Target, the substrate-binding protein of a Vibrio molybdate ABC transporter: MAKNRSNLSCCLAAAMLFSSNSYSQSLTLAVANNFYRPMKALASDYTQLHSDDVEISTGSTGQLYAQIVNGAPFDLFFSADQRRPQLLVEKQLAEDQFTYAQGVLVAWSPVENLDVKSELFSANFQYLAIADPKLAPYGLAAQQMLEKHQKWQGVQNKLVIGKGLNATYQFVFTGNAQIGLLAKSQVYQQGEFQSGSVWQVPSSDYQSIKQDAVTLTLGKGKASATQFIAYLKSDRAKAIIRSYGYLTD

Starting design, a 67-residue minibinder: MKTEEEKLYDKVKKLFVEEFEEVGVKKVEEQFELIMFEDLLDELFNMDEEELKKFVKSFGPFIKNAN

In silico complex, binder last:
Amino acid sequence: MAKNRSNLSCCLAAAMLFSSNSYSQSLTLAVANNFYRPMKALASDYTQLHSDDVEISTGSTGQLYAQIVNGAPFDLFFSADQRRPQLLVEKQLAEDQFTYAQGVLVAWSPVENLDVKSELFSANFQYLAIADPKLAPYGLAAQQMLEKHQKWQGVQNKLVIGKGLNATYQFVFTGNAQIGLLAKSQVYQQGEFQSGSVWQVPSSDYQSIKQDAVTLTLGKGKASATQFIAYLKSDRAKAIIRSYGYLTD
Amino acid sequence: MKTEEEKLYDKVKKLFVEEFEEVGVKKVEEQFELIMFEDLLDELFNMDEEELKKFVKSFGPFIKNAN
Repeated sequence: MAKNRSNLSCCLAAAMLFSSNSYSQSLTLAVANNFYRPMKALASDYTQLHSDDVEISTGSTGQLYAQIVNGAPFDLFFSADQRRPQLLVEKQLAEDQFTYAQGVLVAWSPVENLDVKSELFSANFQYLAIADPKLAPYGLAAQQMLEKHQKWQGVQNKLVIGKGLNATYQFVFTGNAQIGLLAKSQVYQQGEFQSGSVWQVPSSDYQSIKQDAVTLTLGKGKASATQFIAYLKSDRAKAIIRSYGYLTD
Repeated sequence: MKTEEEKLYDKVKKLFVEEFEEVGVKKVEEQFELIMFEDLLDELFNMDEEELKKFVKSFGPFIKNAN
């Protein structure tokens, strides 16, 4: 006849199973939309090396920020900017802020075998698509590059302004603009540009586009969070990040 | 003259102020500035008016708890 000691052993085994469940140490990541695909690749590579589970929730930087401030149970936050991570640190909701990726500006055309730089600088296009310089880092970068090359004033009547980076890409992809100033990550995967013709804008032509991560309160002292961050800073992980069109240290 | 993104920004800001008027315009605008980044506008670009109002309402806990 099973006794309360069996049930107590089940409770101790449940405490040991509870300890076992504790040691499973799954990670829950809040990841800005632009980094979802790279983070899926990183998480997949990480789970081949380590047995921890990695769960990714994606959203815009502002949505994730609001959820975190309201106590959403994320361990790590991967922002599209530096400001929201810094605000969380200032609120004592996060720590250990670091830059995990830098954006890269490209000029892109869906037309194959085109000298995009030459076409851009000679204004051989009906429309040039950029994101809004006032609201988007890639739009500001586009303006800065064009200003540095003394082209900004000359293209004003030819601009189409995207309502975001995806809208900017769509203008060019659909042929409503002939060239777009985009994130490299929109047209670069697995170590190569996917189609069309591209000019990678020199990083000296614009203010760097840094994306920062933080450890959230829930992730503080969590061994799997520490190990995942160490993985992200490894040469292996950095190579994956770069293969999606970002810069790393 | 305002760009289409600036018009969307102003529209969304107005919707936040209208939805959370009991909080006070200044506080709502302060909280709105904390969440507004380019990738948010990228999501909102495709929303119709009803979808946008639902989206704004989803920030209630964040806006109302800002003290």

The site on the target includes a helical stretch from Thr61 to Asn70, with Asn33 and Arg84 on other helices. It also takes in loop residues from Asp132 to Ala136, and a segment where Lys163 and Gly164 lead into a helix at Leu165. All structures and binding outcomes here are computational predictions, and none has been measured.

## Mutant 1: D42E

Q: Binder Asp42, in helix 3, lies against target Gly164 and Asn166 and hydrogen-bonds to the backbone of Leu165 and Asn166. What would you expect D42E to do to binding?

A: Probably nothing, so the starting design remains the current lead. Glu42 keeps these contacts except the Leu165 bond, while contacts elsewhere are both gained and lost, perhaps cancelling out.

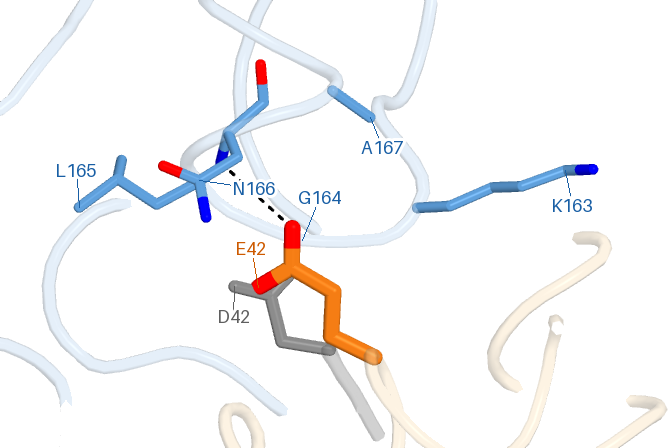
D42E beside target Lys163 to Ala167, with the old side chain gray, the new one orange and target residues blue. Only one of the repeated predictions is pictured each time, with dashes for its possible hydrogen bonds; the text follows the consensus of the predictions, so the two can differ.

## Mutant 2: I35R

Q: Binder Ile35, in helix 2, rests on target Gly62. Should I35R keep, gain or lose binding?

A: It is predicted to lose a great deal, and no reliable bound structure emerges. Glycine allows a close approach to the target helix, where a long, charged arginine may fit poorly.

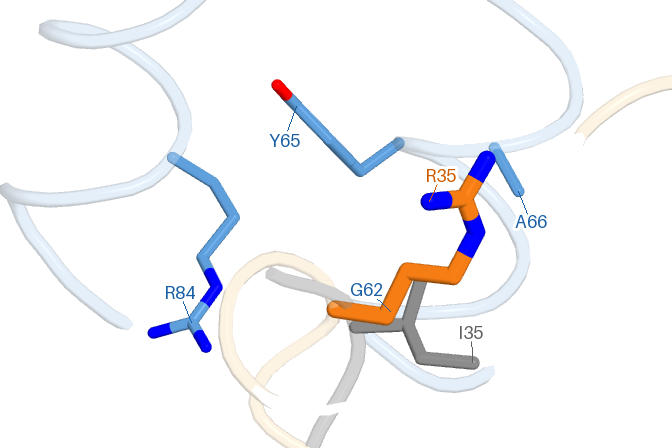
I35R laid onto the earlier design's pose, near target Gly62, Tyr65, Ala66 and Arg84.

## Mutant 3: P61K

Q: Binder Pro61, in helix 4, only grazes target Asn70. Does P61K make the binder stickier?

A: No, it is modelled as far less sticky, and its placement is uncertain. So slight a contact does not explain this; proline's rigid ring may help shape the binder locally.

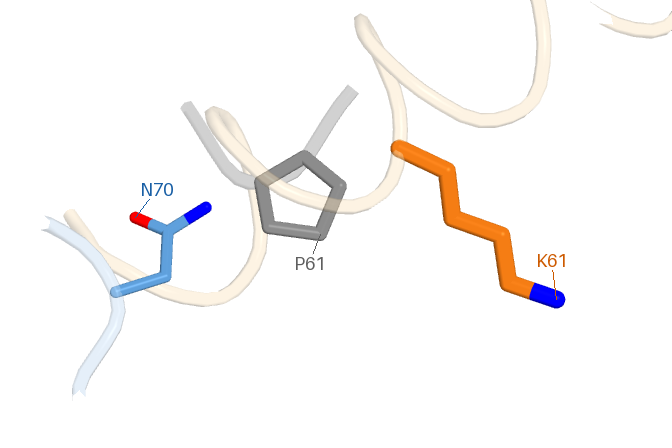
P61K laid onto the earlier design's pose, near target Asn70.

## Mutant 4: F59D

Q: Binder Phe59, in helix 4, sits against target Gln63 and Ala66. How does F59D look for binding?

A: Very poor: predicted binding falls sharply, with no dependable model of the complex. A small, charged aspartate probably cannot replace the ring's nonpolar packing.

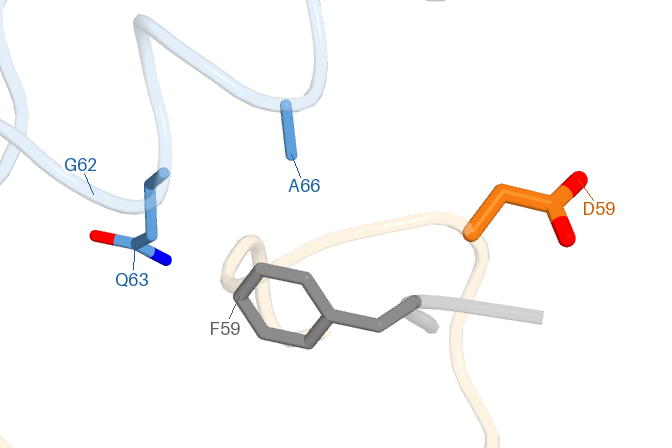
F59D laid onto the earlier design's pose, near target Gly62, Gln63 and Ala66.

## Mutant 5: I35M

Q: I35M puts another hydrophobic residue where binder Ile35 meets target Gly62. Can I make this swap without losing binding?

A: No, binding is expected to drop steeply, and the binder cannot be placed reliably. Since arginine also fares badly, isoleucine's compact, branched shape may matter beyond its hydrophobicity.

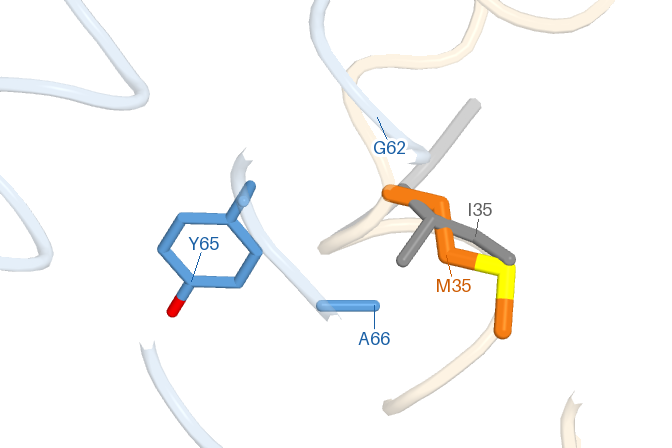
I35M laid onto the earlier design's pose, near target Gly62, Tyr65 and Ala66.

## Mutant 6: E43N

Q: Binder Glu43, in helix 3, hydrogen-bonds to target Asn33 and the Ser60 backbone. Is E43N stronger or weaker than the current lead?

A: Weaker, by prediction, with its bound arrangement unresolved. Asparagine is shorter and uncharged, and may not reach the same partners.

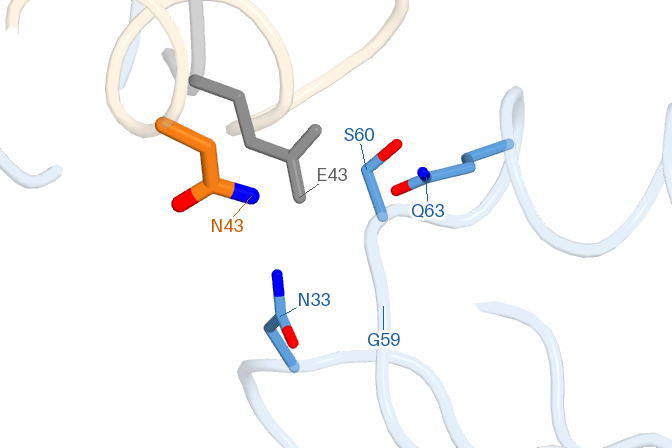
E43N with target Asn33, Gly59, Ser60 and Gln63.

## Mutant 7: E38T

Q: Binder Glu38, in helix 3, contacts target Ala136 and Gly164 and hydrogen-bonds to the Leu165 backbone. What, if anything, should E38T do to binding?

A: Probably weaken it greatly, and the prediction yields no trustworthy complex. Backbone NH groups at the start of a helix, where target Leu165 sits, attract carboxylates. Threonine likely lacks both the reach and the charge for that role.

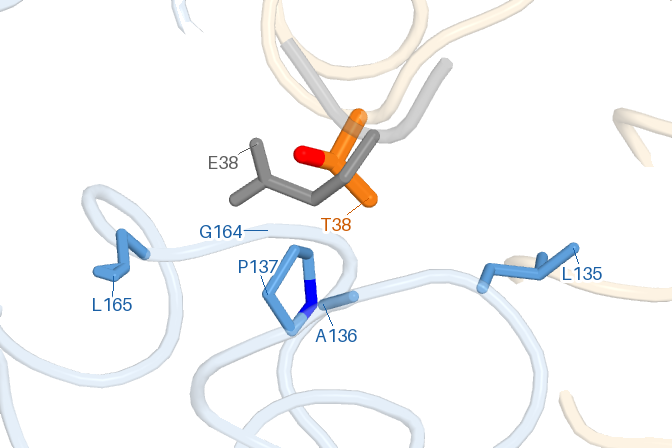
E38T with target Ala136, Gly164, Leu165 and their neighbors.

## Mutant 8: F37D

Q: Binder Phe37, in the loop before helix 3, nestles against target Ala80, Asp81 and Pro137. Is F37D expected to keep, gain or lose binding?

A: It is expected to gain, and becomes the current lead. Asp37 hydrogen-bonds to the backbone of target Gly62, near the start of a helix that plausibly welcomes negative charge.

Other contacts shift too. Binder Leu34 picks up target Tyr65, binder Asp39 trades hydrogen bonding with target Thr61 for Asn33, and binder Glu33 loses its backbone bond to target Arg84.

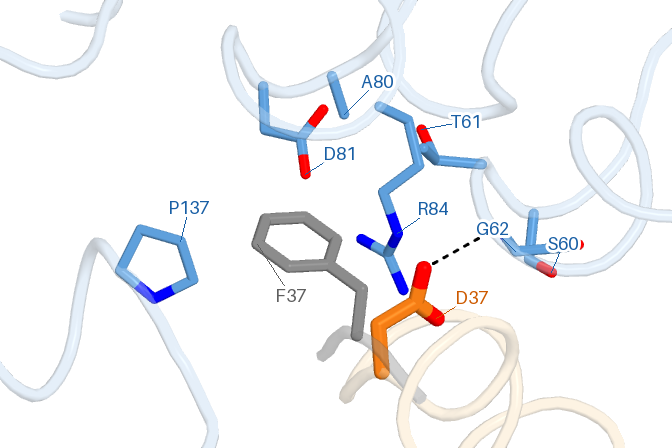
F37D with target Ser60 to Gly62, Ala80, Asp81, Arg84 and Pro137.

## Mutant 9: E6Y

Q: In the current lead, binder Glu6 in helix 1 forms a salt bridge with target Lys134 but lies near the similarly charged Asp132. Does E6Y make the binder stickier?

A: No, it is computed to be less sticky, with no clear docking position. Losing the salt bridge may cost more than removing the repulsion saves.

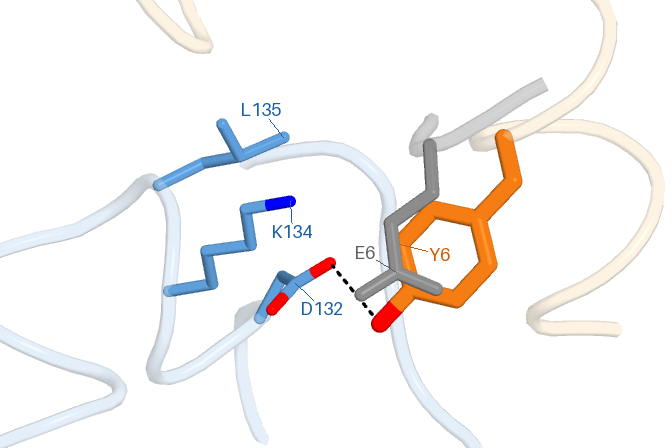
E6Y with target Asp132, Lys134 and Leu135.

## Mutant 10: E5M

Q: Binder Glu5, in helix 1, also lies near target Asp132. It touches Lys163 and hydrogen-bonds to the backbone of Lys163 and Gly164. How does E5M look?

A: Promising: predicted binding improves, making E5M/F37D the current lead. Met5 gives up the hydrogen bonds and lies against target Leu135 and Lys163, while binder Glu6 gains contact with target Asp132. Nonpolar packing and less repulsion at position 5 probably both help.

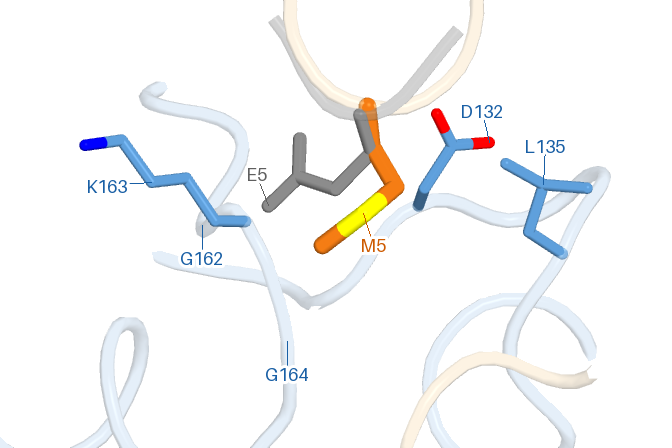
E5M with target Asp132, Leu135 and Gly162 to Gly164.

## Mutant 11: D42E

Q: In the current lead, binder Asp42 merely brushes target Asn166. Can I introduce D42E here without losing binding?

A: Yes, predicted binding improves greatly, and E5M/F37D/D42E becomes the current lead. Glu42 lies along target Lys163, Gly164 and Asn166 and hydrogen-bonds to the backbone of Leu165, Asn166 and Ala167.

Its extra methylene seems to let the carboxylate cap this helix. In the starting design, aspartate already reaches that backbone, which may be why the same mutation makes little difference there.

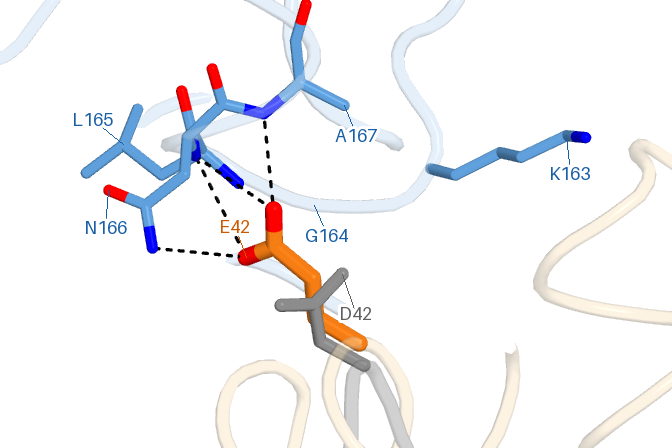
D42E on the E5M/F37D background, with target Lys163 to Ala167.

## Mutant 12: L34W

Q: Binder Leu34, in helix 2, touches target Tyr65, and its backbone hydrogen-bonds to Arg84. Is L34W stronger or weaker than the current lead?

A: Weaker, as modelled. Trp34 keeps those interactions and adds contact with target Arg83 and Leu87, so the contacts do not explain the decline. The bulky ring may fit with some strain.

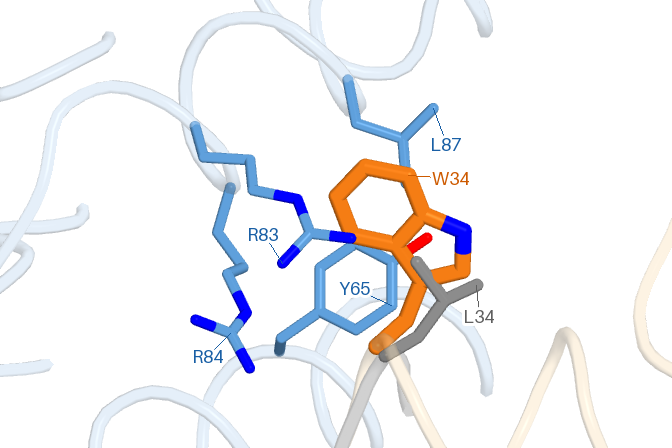
L34W with target Tyr65, Arg83, Arg84 and Leu87.

## Mutant 13: L40V

Q: Binder Leu40, in helix 3, now leans on target Gln63. What would you expect from L40V?

A: Weaker binding is predicted. Val40 still meets Gln63, but binder Asp39 loses target Asn33, and binder Glu6 loses target Leu135. Valine, shorter and less suited to helices, may alter how the binder sits.

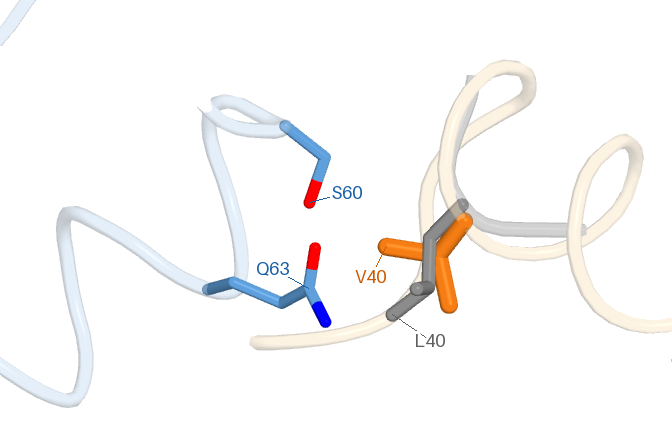
L40V with target Ser60 and Gln63.

## Mutant 14: E42Y

Q: Binder Glu42 runs past target Lys163 and Gly164 to bond with the backbone from Leu165 to Ala167. Should E42Y keep, gain or lose binding?

A: A large loss is expected. Tyr42 touches only target Lys163. Binder Glu4 gains a salt bridge to that lysine, and binder Leu41 replaces Met5 against target Leu135, but these apparently cannot make up for the missing acidic cap.

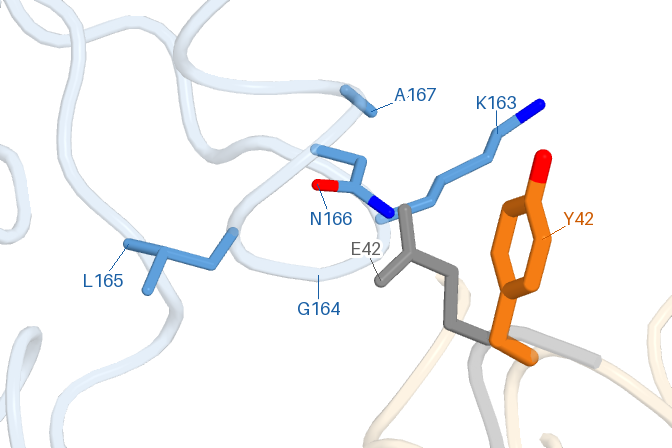
E42Y with target Lys163 to Ala167.

## Mutant 15: D39M

Q: Binder Asp39, in helix 3, contacts target Ser60 and Asn33, hydrogen-bonding to the latter. Does D39M make the binder stickier?

A: No, far less sticky in the prediction. Met39 touches target Asn33 and Asn34 without a hydrogen bond, and binder Glu42 loses its bond to target Leu165. This spot probably suits a short polar side chain.

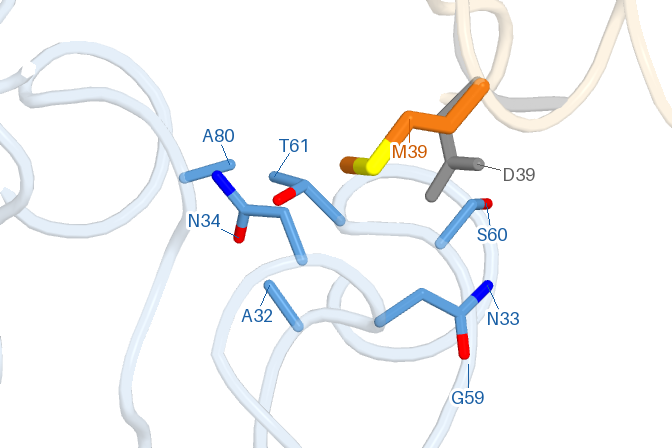
D39M with target Ala32 to Asn34, Gly59 to Thr61 and Ala80.

## What the target wants

The best design overall is E5M/F37D/D42E, with a confidently modelled interface and far better predicted binding than the start: MKTEMEKLYDKVKKLFVEEFEEVGVKKVEEQFELIMDEDLLEELFNMDEEELKKFVKSFGPFIKNAN

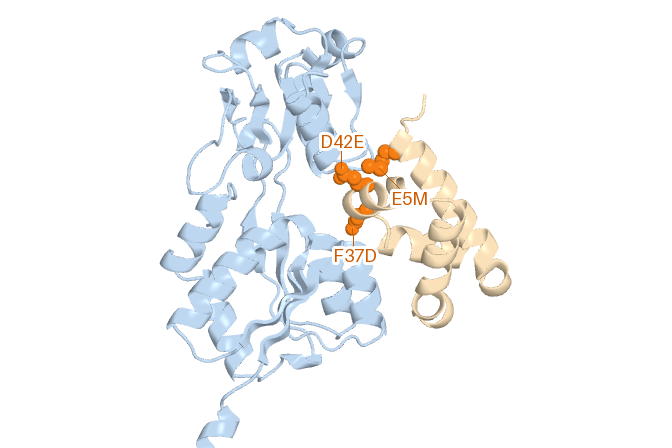
The final complex, with the target pale blue, the binder pale orange and side chains that differ from the start as orange spheres.

The predictions favor acidic side chains that reach the exposed backbone where target helices begin. In the final design, binder Asp37 bonds to target Thr61 and Gly62, while binder Glu38 and Glu42 engage the helix starting at Leu165. Binder Asp39 adds a hydrogen bond to target Asn33.

Around this polar core, they favor well-fitted hydrophobic residues: binder Met5 on target Leu135, Leu34 on Tyr65, Ile35 on Gly62, Leu40 on Gln63 and Phe59 on Ala66. Binder Glu6, Glu43 and Pro61 are also worth keeping, though each is compared with only one alternative.

The predictions argue against replacing the binder's helix 3 acids with uncharged residues, putting charge at 35 or 59, or assuming that hydrophobic residues at 34, 35 and 40 are interchangeable.